# A helical minibinder against a Rhodococcus Pleckstrin homology domain

The binder covers a surface formed by a short helix and the neighbouring strands and loops of a bacterial Pleckstrin homology domain-containing protein from Rhodococcus. One part of this surface is largely hydrophobic, and the other is rich in arginine.

Target sequence: MTTMRIDDGTLRVRLTTFEKIAGLIGNVDVPLTSIRKVEAHQDGLSAVRGIRAPGLGLPRVRNIGSWRGPGRNDLVSVRRGQPALRIELEGHKRTALVLGADDAEQWAHKLRTAASC

Starting binder, 83 residues: QSIIARLMRELVEVYRDFVEFVEENGEDEEEGEEVMEFMKEFFKEMVEEVYENAKSEEEAIRILERYLNTLKRIYERFKKYFQ

The two are predicted to dock like this:
């Protein structure tokens, strides 16, 4: 299961081995000062923006990988029917993190508070 | 023997090889469990997509070919990761 924690002013995201392989992605740490906007979505598929880079997934069910476009390099790991966070960043190589979490609404409030956005 | 039957046989064969590879080369039980859960979703979605969207045998074949190619790519990616 993808996990998140806030430690030392940093949001630390840890992906499973499956997520890393299927999406050709890795763990990511983002300073809270890089967070500009946090959205909670009831269905994670609705939080995805852009065009999937060559990768793996079931487009209607499970999206794992990088989503790209002009000014976009989003890290995505979401499931149909699972709530998700969309965390928009500035000053980071990723433009957003889009992560499935059953408690996405609670996390959104926590992150907005911690990042003063 | 129909094209659909051949595609289904190939899908099952690749699935079997992939699962055996993960069982032999994976580092822990959690990797195997996650792969099995993904494969369950994979086949469920494949069947649902054919049922919902294929208006002809030709469309069903195209959907199954897409799923077969996806599964082969997943397996190749796992092989590269563990080599």
């Amino acid at each position: 299961m993808t996990t998140m924690r806030i430690d030392d002013g940093t949001l630390r995201v840890r992906l499973t081995t499956f997520e890393k392989i299927a999406g050709l992605i890795g763990n990511v740490d983002v300073p809270l000062t890089s967070i500009r906007k946090v959205e909670a979505h009831q269905d994670g598929l609705s939080a995805v923006r852009g065009i999937r880079a060559p990768g793996l997934g079931l487009p209607r069910v499970r999206n794992i990988g990088s989503w790209r476009g002009p000014g976009r390099n989003d890290l995505v790991s979401v499931r149909r029917g699972q709530p998700a966070l969309r965390i928009e960043l500035e000053g980071h190589k990723r433009t957003a993190l889009v992560l499935g979490a059953d408690d996405a609404e609670q996390w959104a409030h926590k992150l907005r508070t911690a990042a003063s956005c | 023997q129909s094209i659909i039957a051949r595609l289904m046989r190939e899908l099952v064969e690749v699935y079997r090889d992939f699962v055996e590879f993960v069982e032999e080369n994976g580092e822990d039980e959690e990797e195997g469990e996650e792969v099995m859960e993904f494969m369950k979703e994979f086949f469920k979605e494949m069947v649902e997509e054919v049922y919902e969207n294929a208006k002809s045998e030709e469309e069903a074949i195209r959907i199954l070919e897409r799923y077969l190619n996806t599964l082969k790519r997943i397996y190749e990616r796992f092989k590269k990761y563990f080599q």

On the target, F18, I21 and A22 of the helix join L24, L56, L58 and V61 to make the hydrophobic patch, with T16 and T17 at one edge. R60, R62, R79 and R80 supply the positive charge. The binder meets this surface with its second and third helices.

All structures and binding changes here are computed, not measured, and come from a model's assessment of each variant's interface. Every round starts from the best design so far and is compared with it.

## Round 1: R77K

R77K is predicted to diminish binding. In helix 3, the arginine lies against target I21, L24 and L56 and hydrogen bonds to the backbone of A22. Lysine keeps the charge, yet the model cannot place the variant reliably, suggesting that the flat guanidinium group and its hydrogen bonding matter.

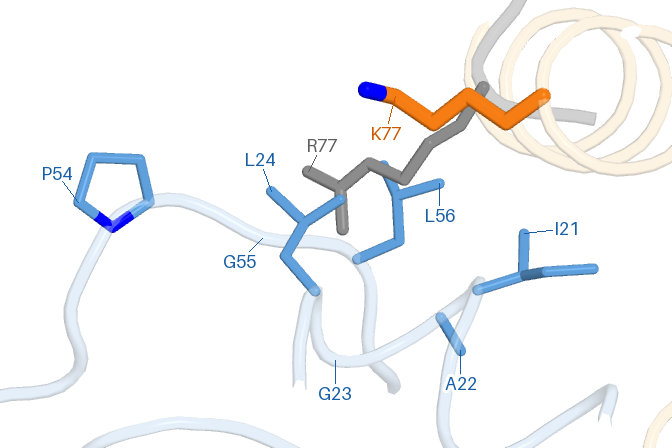
Binder R77K near target I21, A22, L24 and L56, with the old side chain gray, the new one orange and target residues blue. Each close-up shows one of several predicted models, with close polar atoms joined by dashes; the text counts only contacts that most of the models share.

## Round 2: F42Y and Y81F

Together, F42Y and Y81F are predicted to diminish binding. F42 in helix 2 touches target L58, while Y81 in helix 3 rests on target T17 and I21. The pair adds a hydroxyl at one site and removes one at the other. The binder's position becomes uncertain, and neither replacement can be singled out.

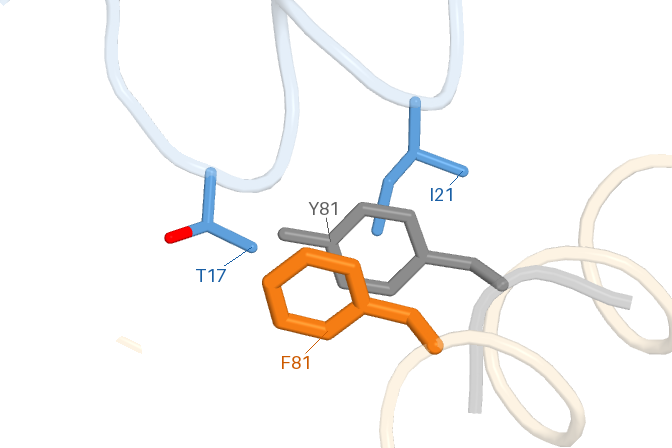
Binder Y81F beside target T17 and I21.

## Round 3: F78I

The prediction for F78I is diminished binding. This helix 3 ring sits against target F18 and I21. Isoleucine is also hydrophobic but shorter and branched, so it probably cannot cover the same area. No dependable bound arrangement emerges.

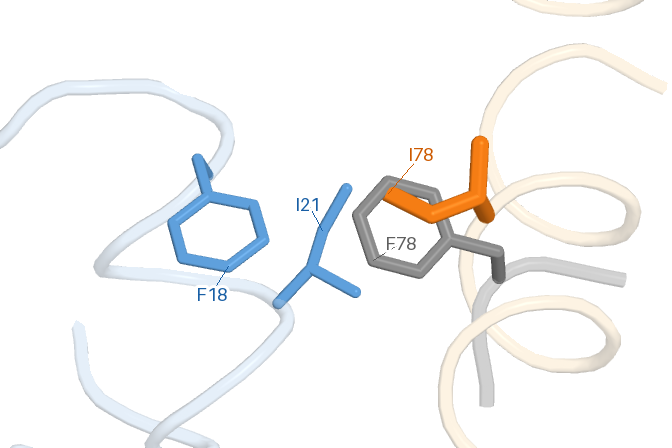
Binder F78I with target F18 and I21.

## Round 4: R77T

R77T is predicted to diminish binding. Threonine is probably too short to follow arginine across target I21, L24 and L56 or to reach the A22 backbone. As with lysine, the docking is uncertain.

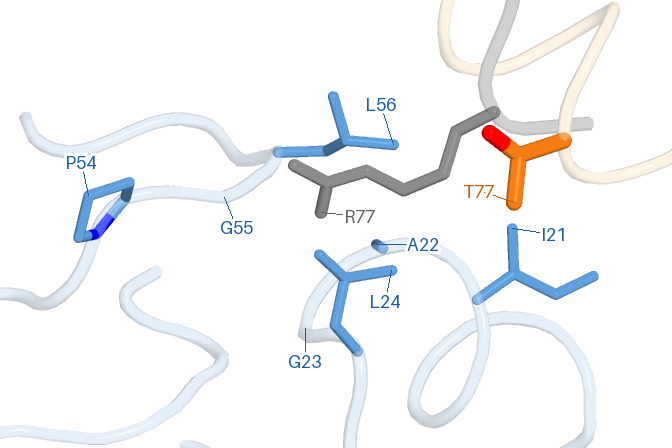
Binder R77T facing target I21, A22, L24 and L56.

## Round 5: E52W and Y81M

Combining E52W with Y81M is predicted to diminish binding sharply. Tryptophan cannot make the salt bridge from E52, in helix 2, to target R60, and methionine replaces the ring lying on target T17 and I21 with a flexible chain. Either could explain why the model finds no convincing complex.

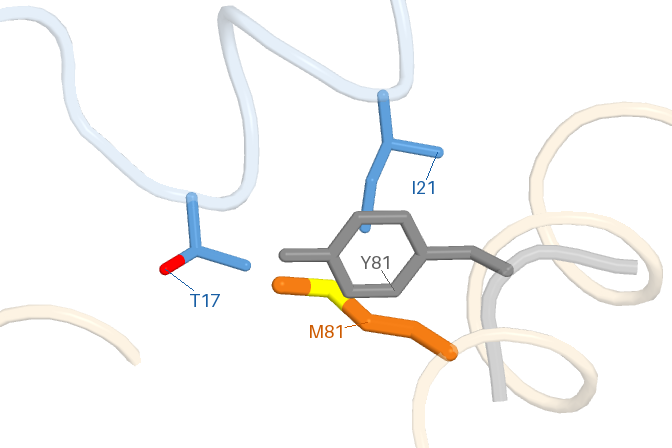
Binder Y81M next to target T17 and I21.

## Round 6: E34D

With E34D, binding is predicted to diminish greatly. The helix 2 glutamate hydrogen bonds to target T16 and leans against T16 and F18. Aspartate has the same charge but is one carbon shorter and less suited to a helix. The variant cannot be positioned with confidence, so reach may be important here.

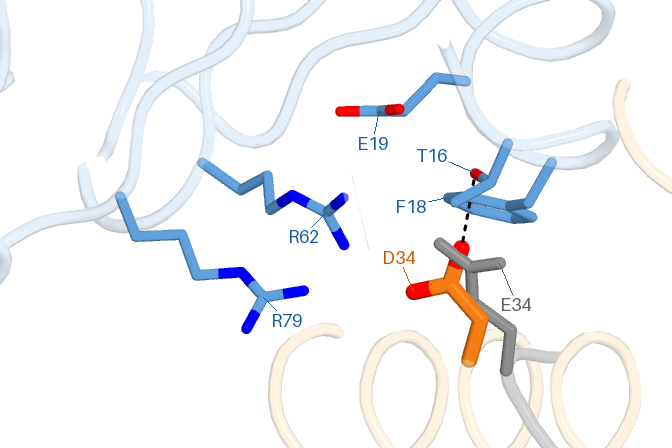
Binder E34D near target T16, F18 and E19.

## Round 7: E45A

E45A is predicted to boost binding substantially. In helix 2, the glutamate touches target R60 and V61 and forms salt bridges with R60 and R80; alanine keeps only a contact with R60. Other binder glutamates now engage, however: E37 pairs with target R79, E48 pairs with R80, and E49 lies against R60.

The small side chain plausibly lets the helix settle better against the arginines, so a modelled salt bridge is not always worth keeping. E45A is carried forward.

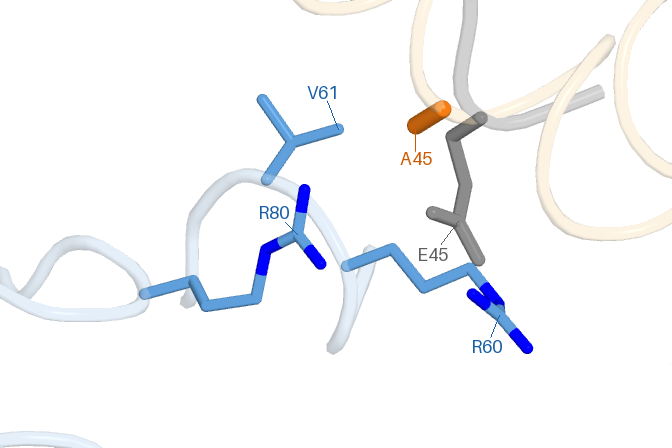
Binder E45A among target R60, V61 and R80.

## Round 8: Y67G

A large drop in binding is predicted for Y67G. In the best design so far, this helix 3 tyrosine touches target L58, whereas glycine makes no lasting contact and may loosen the helix. Binder E49 also loses its hold on target R60, R77 leaves target G55, and K44 approaches the like-charged target R80. The ring appears to help seat the whole binder.

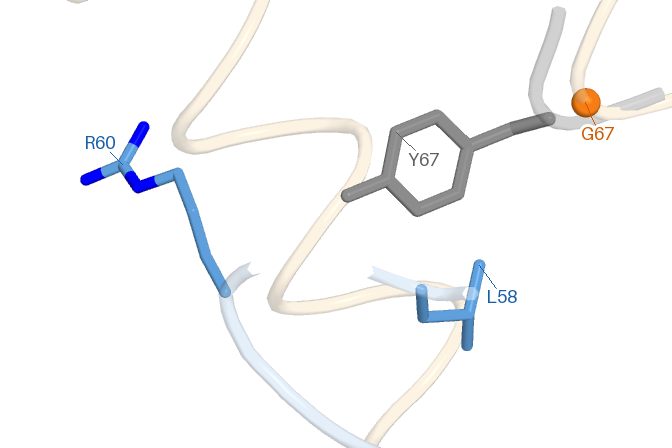
Binder Y67G beside target L58 and R60.

## Round 9: I74Y and F82I

The helix 3 pair I74Y and F82I is predicted to diminish binding severely. I74 nestles against target L56, while F82 only grazes target I21. A bulky tyrosine could crowd the hydrophobic patch, but the complex is too uncertain to confirm that, and the replacements are not tested separately.

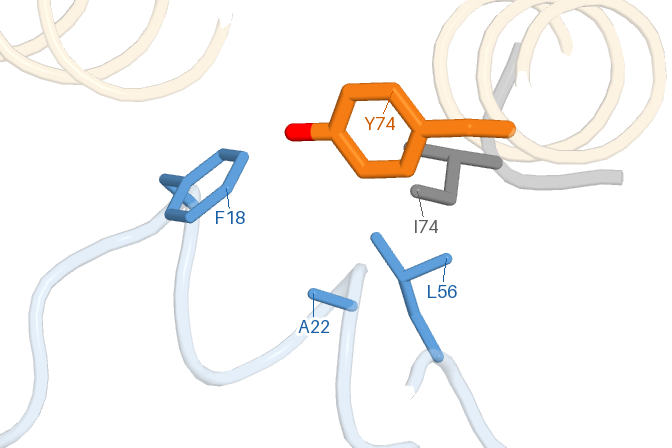
Binder I74Y with target F18, A22 and L56.

## Round 10: F42M and Y81F

F42M with Y81F is predicted to boost binding. Where F42 rests on target L58, methionine just brushes L58 and V61. F81 keeps the contact with target I21 but not T17, and binder I74 gains a contact with target A22.

A flexible methionine and a less polar ring may let the hydrophobic faces fit more closely. Y81F also appears in round 2, with a different partner and without E45A, so the credit cannot be assigned to either replacement. Both are carried forward.

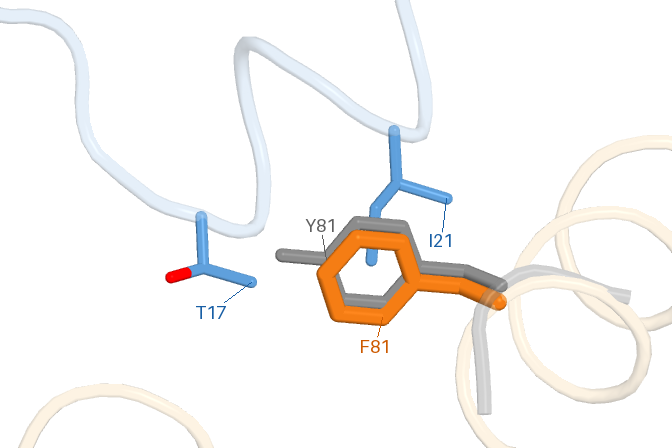
Binder Y81F alongside target T17 and I21.

## Round 11: E52L and R77Y

Binding is predicted to diminish markedly when E52L accompanies R77Y. Leucine cannot form the salt bridge to target R60. Tyrosine displaces an arginine that now touches target I21, L24 and G55 and hydrogen bonds to the backbones of A22 and G55. With both polar anchors altered, no trustworthy placement is found.

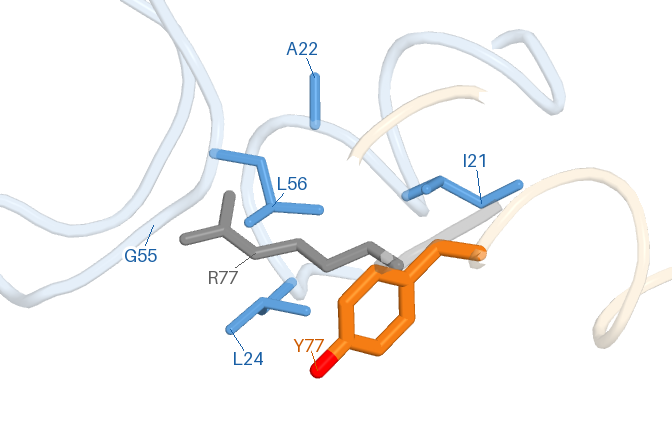
Binder R77Y near target I21, A22, L24 and G55.

## Round 12: T70I

T70I is predicted to diminish binding. Both side chains touch target L58 from helix 3, so the differences lie elsewhere. Binder E41 gains a salt bridge to target R62, but F38 loses target V61, A45 and E49 no longer rest against R60, and K44 nears R80. The extra bulk may nudge helix 2 out of position.

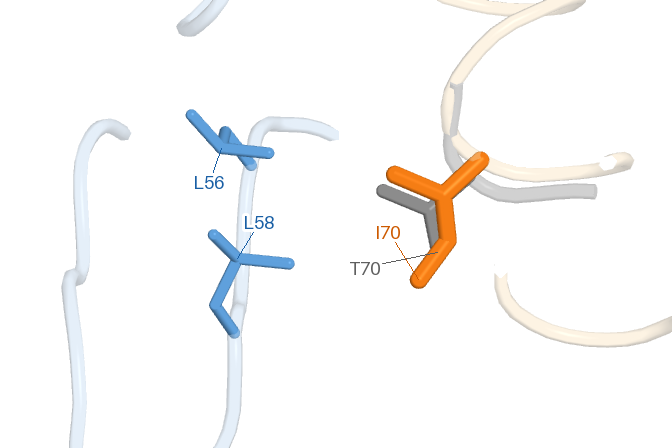
Binder T70I next to target L56 and L58.

## Round 13: E49R

The model predicts that E49R greatly diminishes binding. The helix 2 glutamate lies along target R60 and forms a salt bridge with it, while arginine merely skims target P59. Binder F38 and A45 also lose their contacts with target V61 and R60, respectively. Repulsion from R60 is the likely cause.

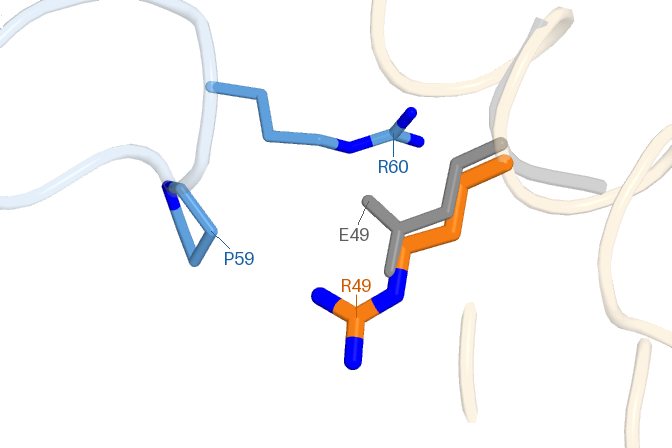
Binder E49R facing target P59 and R60.

## Round 14: E30W

For E30W, the prediction is diminished binding. Neither glutamate nor tryptophan at this helix 2 position touches the target consistently, so the contacts do not explain the result.

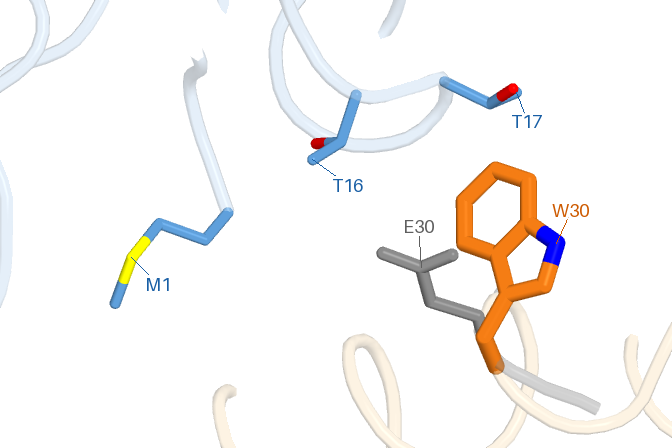
Binder E30W with target M1, T16 and T17.

## Round 15: R77Y

On its own, R77Y is predicted to diminish binding sharply, and the binder's location is again unresolved. This replacement is therefore enough to account for round 11, leaving the effect of E52L unknown. Tyrosine offers a flat surface but presumably cannot reproduce arginine's hydrogen bonds to the target A22 and G55 backbones.

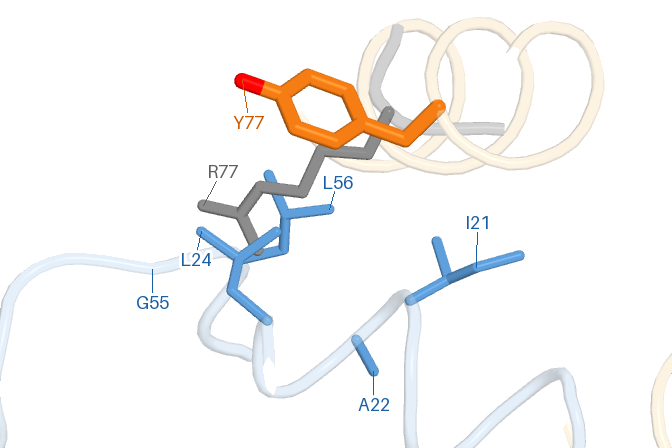
Binder R77Y beside target A22, G55 and L56.

## Round 16: A45E and R77N

A45E and R77N together are predicted to diminish binding substantially. E45 regains target V61 and its salt bridges to R60 and R80, while binder E48 loses R80. N77 still touches target I21 and L24, but hydrogen bonds to the I21 backbone in place of A22 and G55. Binder R73 also comes near the like-charged target R52. Earlier rounds make both replacements plausible contributors.

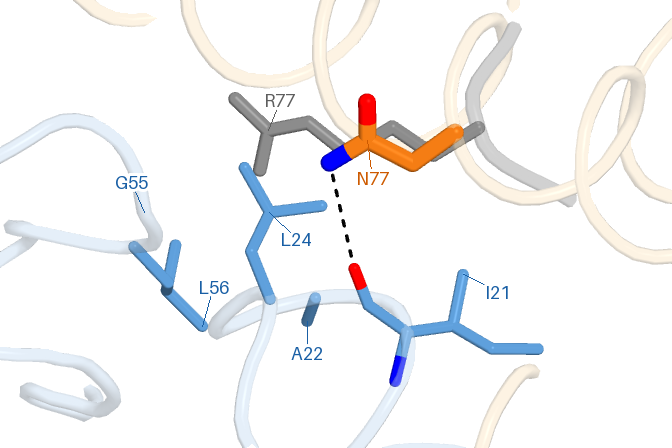
Binder R77N among target I21, A22, L24 and G55.

## Round 17: A45E and Y67F

Pairing A45E with Y67F is predicted to diminish binding heavily. The long glutamate returns beside target R60, and the ring touching target L58 loses its hydroxyl. The model offers no reliable arrangement to inspect. Round 7 casts suspicion on A45E, but Y67F may contribute too.

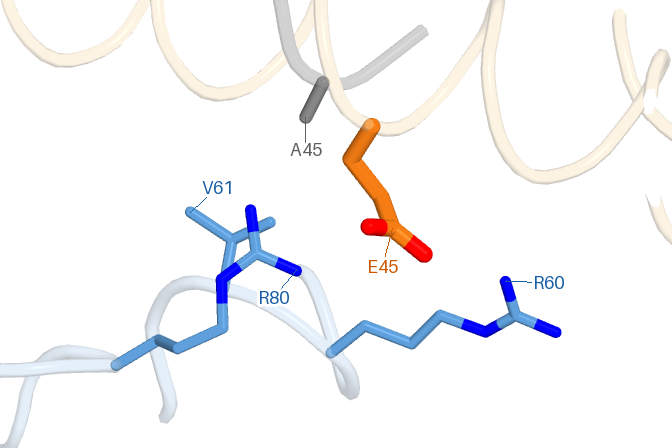
Binder A45E near target R60, V61 and R80.

## Round 18: E34K and F38L

Greatly diminished binding is predicted for E34K with F38L. E34 sits near the like-charged target E19, but it also touches F18, hydrogen bonds to T16 and forms a salt bridge with R62, which lysine would repel. Leucine shrinks a helix 2 ring that spans target F18, L56, L58 and V61. The docking becomes doubtful, and either replacement could be responsible.

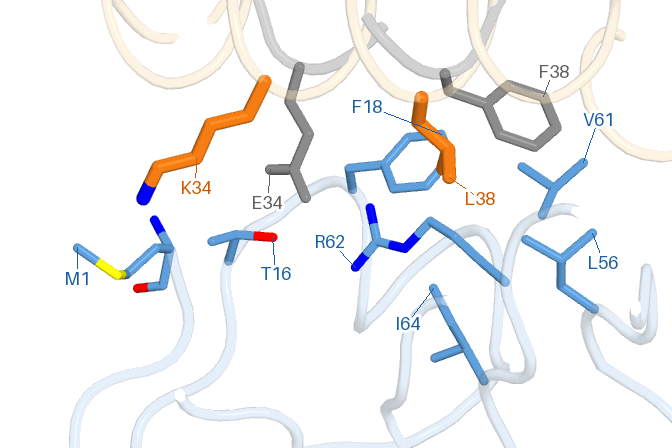
Binder E34K and F38L near target T16, F18, L56, V61 and R62, with the variant laid onto the earlier design's pose.

## Round 19: E37D

E37D is predicted to leave binding essentially unchanged. The helix 2 glutamate forms a salt bridge with target R79, while the shorter aspartate makes no persistent contact. That bridge seems to contribute little, and the best design so far keeps E37.

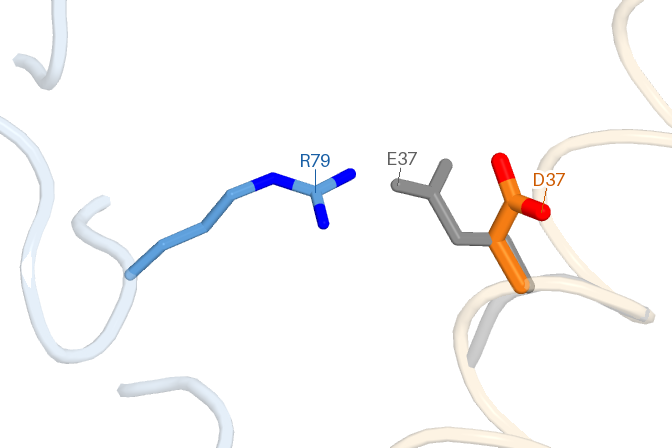
Binder E37D opposite target R79.

## What this target wants

The best design overall comes from round 10 and carries E45A, F42M and Y81F. Its interface is modelled confidently, and it is predicted to bind far better than the starting design.

Final binder: QSIIARLMRELVEVYRDFVEFVEENGEDEEEGEEVMEFMKEMFKAMVEEVYENAKSEEEAIRILERYLNTLKRIYERFKKFFQ

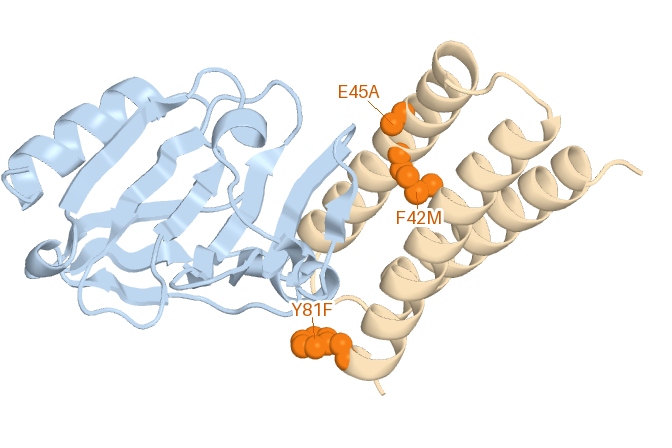
The final complex, with the target pale blue, the binder pale orange and side chains that differ from the start shown as orange spheres.

Over the hydrophobic patch, the predictions favor rings at binder positions 67, against target L58, and 78, against F18 and I21. F38, I74 and F81 complete this face, and M42 lies at its edge, although their individual contributions are not isolated. At 77, arginine is preferred over every alternative tried, probably because it both covers the patch and reaches the target backbone.

Around the polar rim, the predictions favor a full-length glutamate at 34, by target T16 and R62, and an acidic side chain at 49, facing R60. Glutamates at 48 and 52 also pair with target arginines, while 37 tolerates aspartate. Position 45 does best with a small alanine among these acids.

The predictions argue against shortening E34, putting positive charge opposite target R60, enlarging T70 to isoleucine, removing the rings at 67 or 78, and replacing R77, even with lysine.